# Substitutions in a minibinder against GDP-mannose pyrophosphatase

The target is GDP-mannose pyrophosphatase from Planctomycetota.

Target sequence: MSENVELLLETSRFRVVEHILSTGEGKNSLRRQVIEHPGSVAIIPLLEGDRVCLIRNFRIAVEKTLIELPAGTIDPPESPANTAERELQEETGYLAERWLGLPGFYLSPGILHERMHLFVADHLTAGPTARESGEEIENLIVPWDDAVAMVLSGEIEDAKTVVGILLWDRLRKG

Starting binder, 73 residues: MTLKEYVEKFRELLGMSDAQVKFLLRHAKNGEVDNAINVLEFVLDDNPDADEEIRKKAKELMKEFEEFLKEQQ

Here is the predicted structure of the unmutated complex.
Amino acid sequence: MSENVELLLETSRFRVVEHILSTGEGKNSLRRQVIEHPGSVAIIPLLEGDRVCLIRNFRIAVEKTLIELPAGTIDPPESPANTAERELQEETGYLAERWLGLPGFYLSPGILHERMHLFVADHLTAGPTARESGEEIENLIVPWDDAVAMVLSGEIEDAKTVVGILLWDRLRKG
Amino acid sequence: MTLKEYVEKFRELLGMSDAQVKFLLRHAKNGEVDNAINVLEFVLDDNPDADEEIRKKAKELMKEFEEFLKEQQ
């Protein structure tokens, strides 16, 4: 297939493009719209006493406050690892001394090019928060098993948070 | 000792699952030495059956393994 890409919309947060694919010699073209995004990080911040730092985050797109892992958009050319350190501190106020990269994933690749880079962080120390202007975020620190129970009950509805909690729970318990 | 032999020793010493072994191997084979050691430290930290003898053996083996992995780079 040959391919041409046209910009349909550009915002401060994402771009919408259209891929125009020739399907051979014919007059027919396949058109696929894609939301381009620089990618994101999510962090599982582990505290002493088998606890995890989640956040409560109001999401205008669904008009609800969600329980989420700390997360943020990568600002190129910043690496995912450096983004994770920055976003953890900005959103929760924690710095972490030990980091482990987990398998990444795509969120909704049928229409969205957003790669989620997932990390575990521990040996946390508290520092100041530097949350973005207009964000309504507060820390929610819970026992690990309560976080898992929130996923299983449906109280946690955010996909990266569901994936992160269940993936780490499975890896740590074996 | 080979990578396979180190991993089998950790599997036996720490009771690692197949998933944990694959996770360890991913980092080891990619030359991500610090991540590989961190996998083992997380597994050890969460192991309720690890007494002081097992912890000592694991830490010693981790030191050997870290040196082995660095030599492979």

All structures and outcomes here come from computational prediction, and none is a laboratory measurement.

## Q20N

Q20, in the binder's second helix, hydrogen-bonds to the backbone of target L171 and R172. The Q20N mutant is predicted to bind far more weakly than the starting design, which remains the incumbent. No reliable pose emerges. Asparagine keeps the amide but is one methylene shorter, so it may fail to reach that backbone.

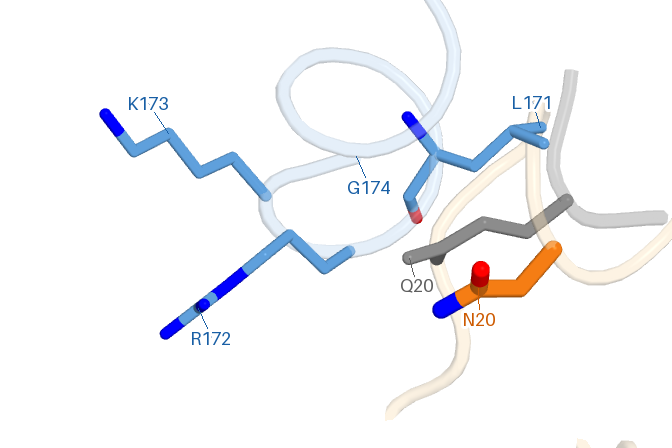
Q20N near target L171, R172, K173 and G174, with the old side chain gray, the new one orange and target residues blue. Throughout, dashed lines are the polar contacts of just the one model drawn; the text goes by what most predictions agree on, which may be fewer bonds.

## F23M, R26M and F42L

Binder F23 lies against target L100, L102, P103 and L171, while R26 grazes P103. F42, in the third helix, covers target R98, L100, V120, D122 and W168. Predicted binding is essentially unchanged, and the incumbent stays. M23 keeps L100 and L171, M26 has no stable contact, and L42 keeps R98, L100 and W168. Binder N35 gains a hydrogen bond to the target's G101 backbone, which may offset the lost packing.

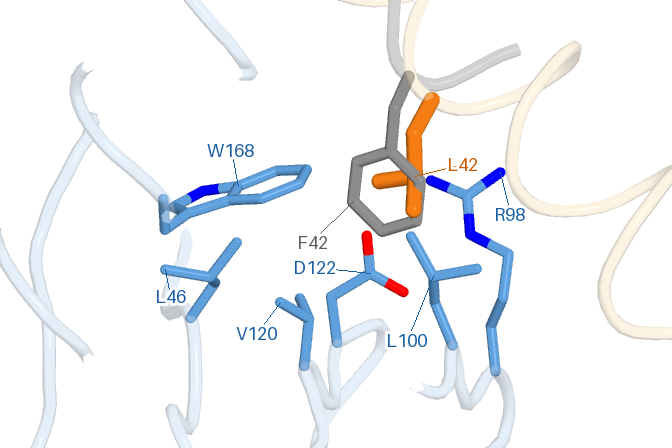
F42L beside target R98, L100, V120, D122 and W168.

## A19Q and F42Y

Binder A19 only brushes target L171, whereas F42 sits in the patch around target L100 and W168. This mutant is a poorer predicted binder and is dropped. Its pose is too uncertain to assign contacts. A hydroxyl may fit badly in that largely nonpolar patch, or glutamine may crowd L171.

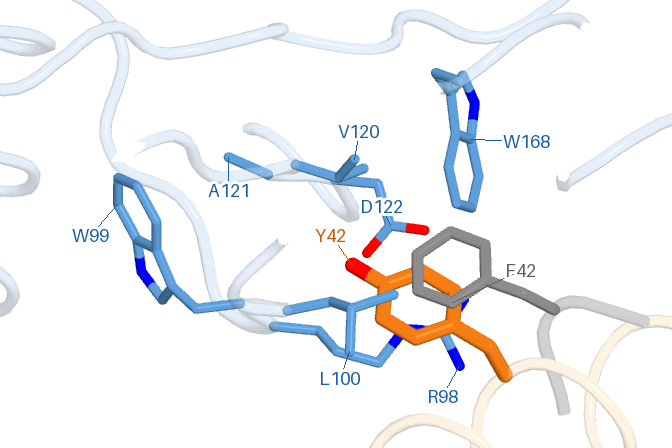
F42Y among target R98, L100, V120, D122 and W168.

## D46Y and E60K

Binder D46, in the third helix, forms a salt bridge with target R172. E60, in the fourth, has no stable target contact. The pair is predicted to bind more tightly and becomes the incumbent. Y46 rests against target L46 and W168 and hydrogen-bonds to D122, while binder F42 now also touches target W99. K60 stays out of contact, so aromatic packing in place of the salt bridge is the likelier cause, though neither substitution is tested alone.

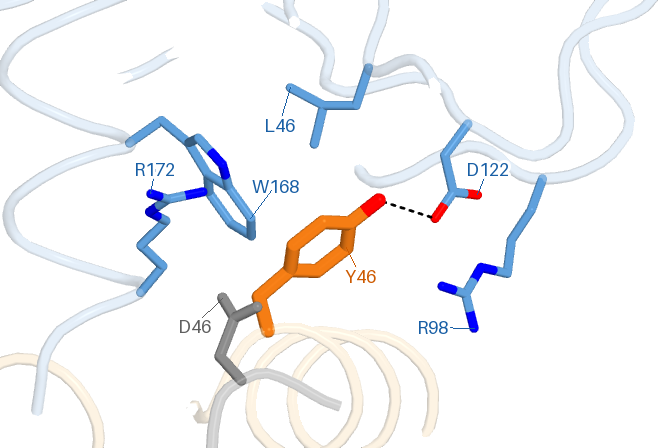
D46Y with target L46, D122, W168 and R172.

## R26D

In the incumbent, binder R26 leans on target P103. Reversing its charge makes no appreciable difference to predicted binding, and the substitution is not kept. D26 has no lasting contact with the target, which suggests that the P103 contact contributes little.

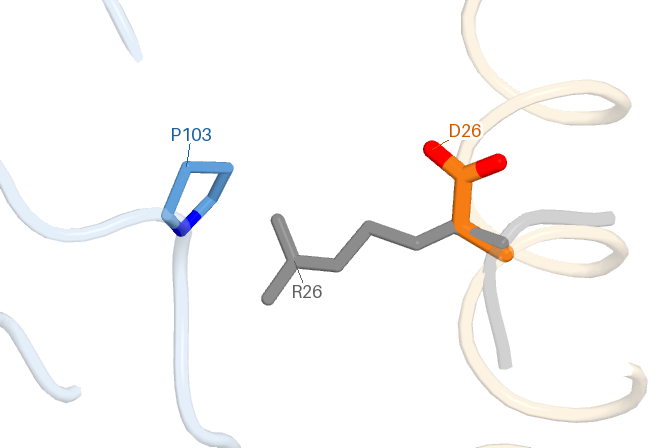
R26D next to target P103.

## F23L, V39F and K70E

Binder F23 contacts target L102, P103 and L171, V39 just reaches target L100, and K70 has no stable contact. The result is a better predicted binder, and all three substitutions are carried forward.

L23 keeps P103 and L171, F39 packs against L100, and E70 makes no steady contact. Binder H27 gains a hydrogen bond to the target's G101 backbone, and binder E41 pairs with target R98. Binder F42 loses target W99, and Y46 loses target L46 and D122. Fuller coverage of the nonpolar L100 is a plausible benefit, but the three effects cannot be separated.

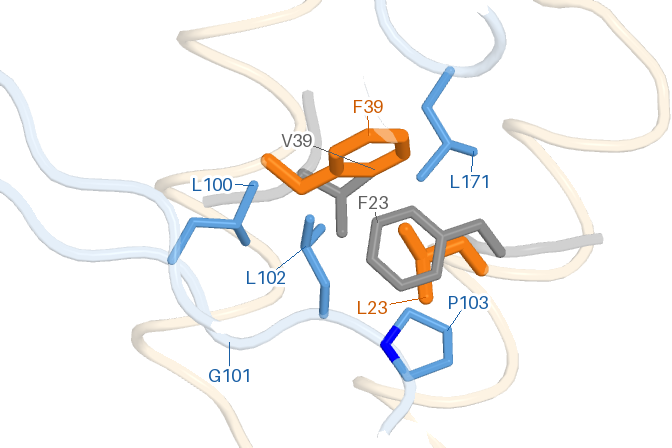
F23L and V39F facing target L100, L102, P103 and L171.

## L23F and N38Q

Binder L23 touches target P103 and L171. N38, in the third helix, lies against target R98 and hydrogen-bonds to the W99 backbone. The mutant is predicted to bind about as tightly as the incumbent, which is retained.

F23 recovers target L102, and Q38 trades the backbone bond for contact with L100. Binder Y46 regains target L46 and D122, while binder Q20 loses its contact with target G174 and H27 its bond to G101. These gains and losses may cancel.

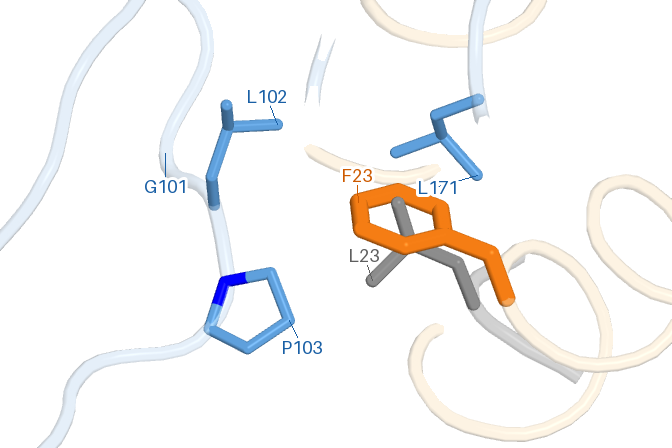
L23F alongside target G101, L102, P103 and L171.

## S17N

S17, in the loop before the binder's second helix, sits against the target's terminal G174. With asparagine there, the design is predicted to bind more weakly, so serine stays. N17 hydrogen-bonds to the target's K173 backbone, but binder Q20 loses G174 and H27 loses G101. The larger side chain may disturb the fit around the target's chain end.

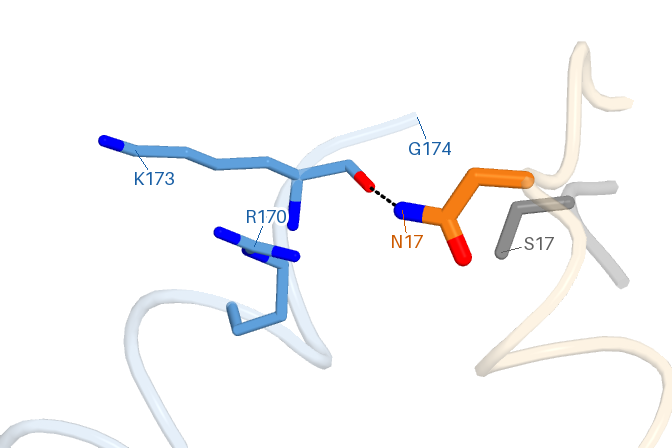
S17N near target R170, K173 and G174.

## Q20W and N38Q

Binder Q20 hydrogen-bonds to the target's L171 backbone and touches G174, while N38 engages target R98 and the W99 backbone. This is a much poorer predicted binder, and it is discarded.

W20 keeps the L171 bond and lies across L171 and R172, and Q38 touches only R98. Binder H27 and N35 both lose their bonds to target G101, although F42 and Y46 gain contacts. N38Q was tolerated alongside L23F, so the bulky indole is the likelier cause.

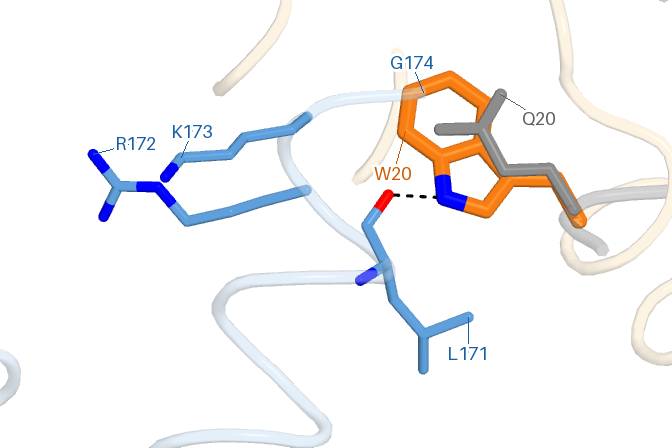
Q20W against target L171, R172, K173 and G174.

## R26M and E41R

Binder R26 touches target P103 and lies close to the like-charged R115. E41, in the third helix, forms a salt bridge with target R98. The double mutant is predicted to bind more weakly, leaving the incumbent in place. M26 has no stable contact and R41 hardly meets R98, although binder Y46 regains target L46 and D122. Since position 26 has tolerated change, the lost charge pair probably matters more.

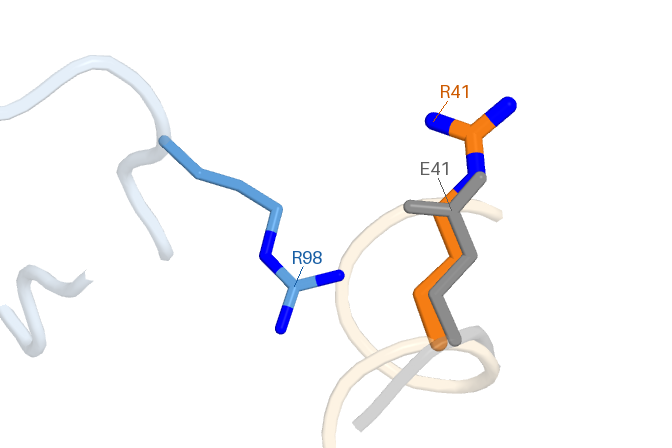
E41R opposite target R98.

## H27M and F42L

Binder H27, in the second helix, hydrogen-bonds to the target's G101 backbone, and F42 spans target R98, L100, V120, D122 and W168. Together the substitutions give a better predicted binder, the new incumbent.

M27 only skims L100 and G101, L42 keeps R98, L100 and W168, and binder R26 is no longer near target R115. Relief of that repulsion may help, but the contacts do not clearly explain the gain. F42L was earlier part of a neutral mutant, so it cannot simply be given the credit.

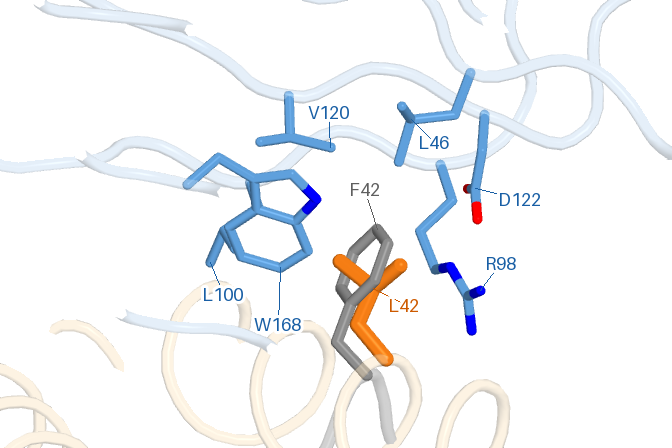
F42L shown with target L46, R98, L100, V120, D122 and W168.

## S17T and N38W

Binder S17 rests on target G174, and N38 contacts target R98 and the W99 backbone. The mutant is predicted to bind far more weakly and is set aside.

T17 keeps G174, while W38 reaches R98, L100, D122 and W168 and hydrogen-bonds to D122. The pose shifts. Binder R26, M27 and D34 gain contacts, but Q20, L23 and N35 lose target G174, P103 and G101, respectively. The indole may push the binder out of register, although T17 could contribute.

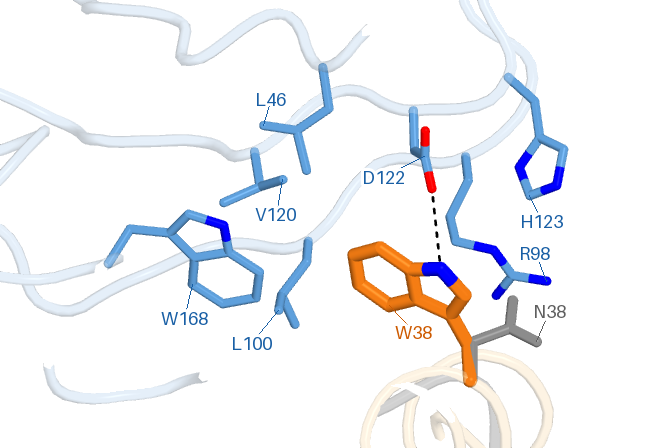
N38W with target R98, L100, D122 and W168, the old binder overlaid on the new pose.

## N38V

Binder N38 lies along target R98 and bonds to the W99 backbone. Valine at this position is predicted to bind more tightly, and the mutant becomes the incumbent. V38 gives up the hydrogen bond and packs against both R98 and L100. Glutamine also reached L100 without an overall gain, so the advantage probably lies in a compact, nonpolar side chain, which costs less to bury than an amide.

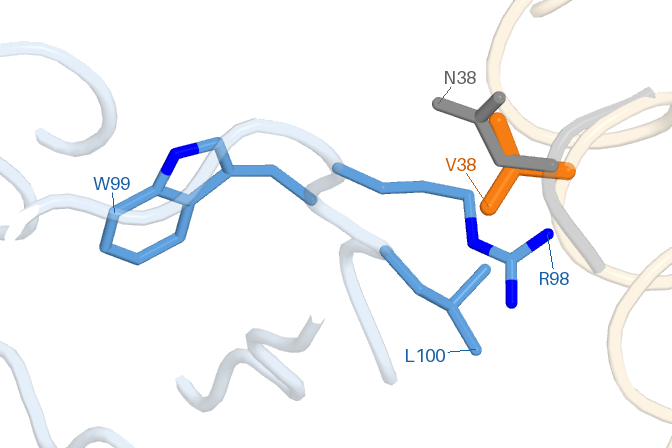
N38V beside target R98, W99 and L100.

## V38R and Y46R

Binder V38 contacts target R98 and L100, and Y46 lies against target W168 and R172. Two arginines make a much poorer predicted binder, and neither is kept. R38 stretches along R98, W99 and L100. R46 forms a salt bridge with target D50, but loses W168 and sits against the like-charged R172. Placing positive charges beside two target arginines probably outweighs the new ion pair.

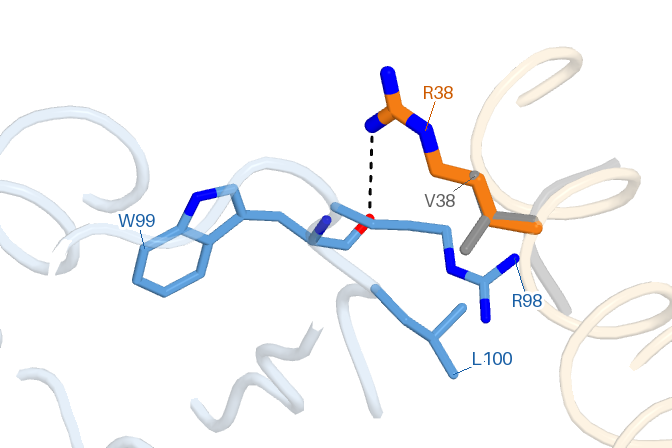
V38R next to target R98, W99 and L100.

## S17H and N35L

Binder S17 touches target G174, while N35, in the third helix, contacts target G101 and hydrogen-bonds to its backbone. The mutant is predicted to bind far more weakly than the incumbent and is not adopted. No dependable pose is obtained. Leucine cannot make the side-chain hydrogen bond, and histidine may crowd the target's chain end; either could be responsible.

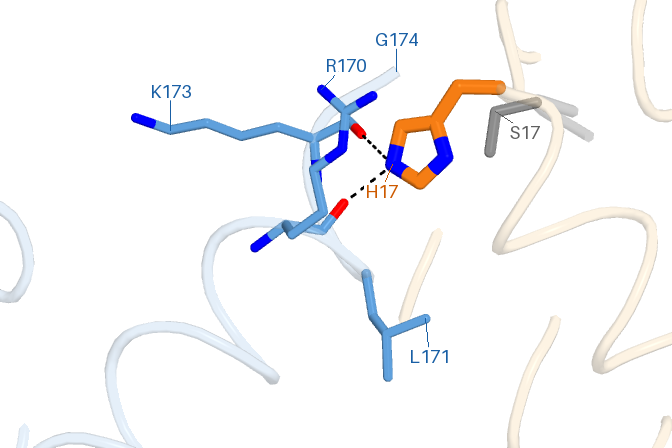
S17H near target R170, L171, K173 and G174.

## R26W, V38N and E71K

Binder R26 and E71 have no stable target contacts in the incumbent, while V38 packs against target R98 and L100. This combination is a poorer predicted binder, so the incumbent stands. W26 and K71 make no steady contacts either. N38 restores the bond to the W99 backbone but loses L100. Undoing the favorable valine substitution is the simplest explanation.

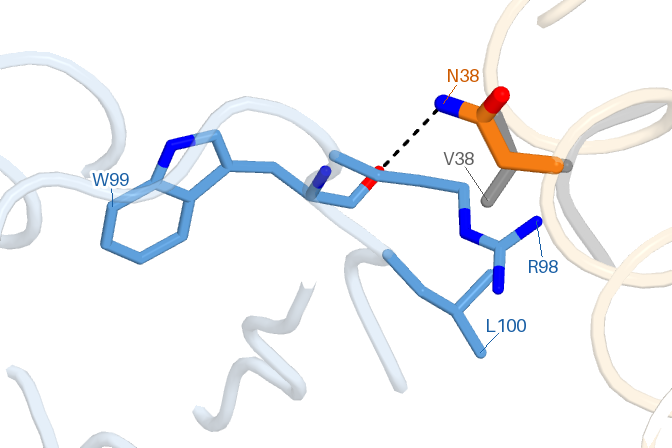
V38N with target R98, W99 and L100.

## E41R

Binder E41 pairs with target R98 in a salt bridge. On its own, E41R is predicted to bind more weakly, and glutamate is retained. R41 scarcely touches R98. The substitution turns an attraction into a likely repulsion, which probably also accounts for the earlier result with R26M.

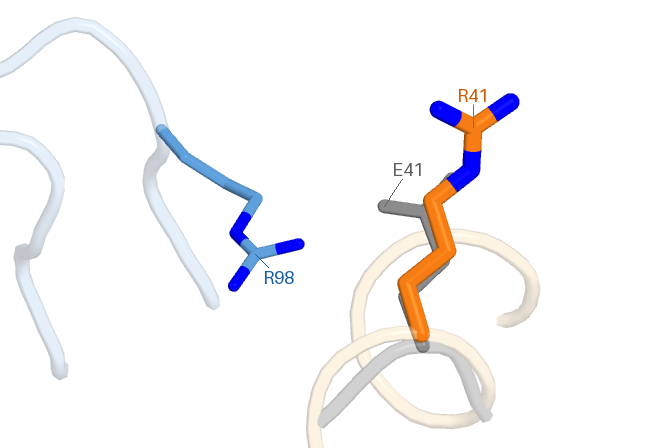
E41R facing target R98.

## The best design

The best design is the incumbent established by N38V, carrying F23L, H27M, N38V, V39F, F42L, D46Y, E60K and K70E. It is predicted to bind far more tightly than the starting design, and its interface is modelled with confidence.

Final sequence: MTLKEYVEKFRELLGMSDAQVKLLLRMAKNGEVDNAIVFLELVLDYNPDADEEIRKKAKKLMKEFEEFLEEQQ

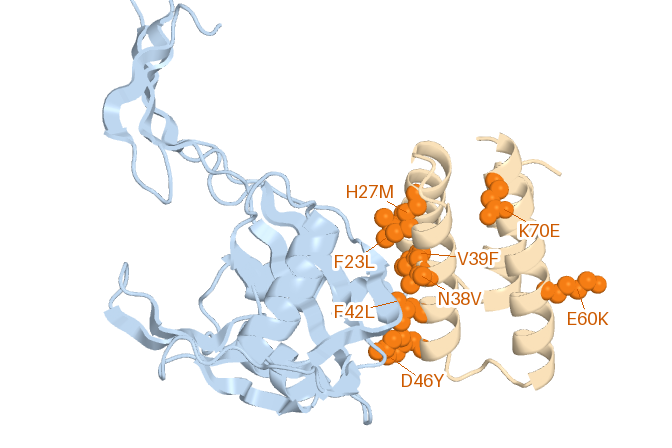
The whole final complex, with the target pale blue, the binder pale orange and side chains that differ from the start as orange spheres.

## What the predictions favor

The predictions favor nonpolar coverage of the target's R98–L100 strand and the nearby helix bearing W168 and L171. On the binder, this means a compact valine at 38, phenylalanine at 39, leucine or phenylalanine at 23 and 42, and tyrosine at 46 against target W168 and R172. Only the valine's benefit is shown in isolation.

Polar binder residues complete the interface. E41 and D45 pair with target R98, while Q20 and N35 bond to the backbone of target L171 and G101. A small serine suits position 17, beside target G174. Binder position 26 appears to matter little.

The predictions disfavor positive charge facing target R98 or R172, shortening Q20, and enlarging S17. Mutants with tryptophan at binder position 20 or 38, tyrosine at 42 or leucine at 35 are also poorer predicted binders, though each carries a second substitution. Extra contacts alone are a poor guide, especially when they displace existing ones.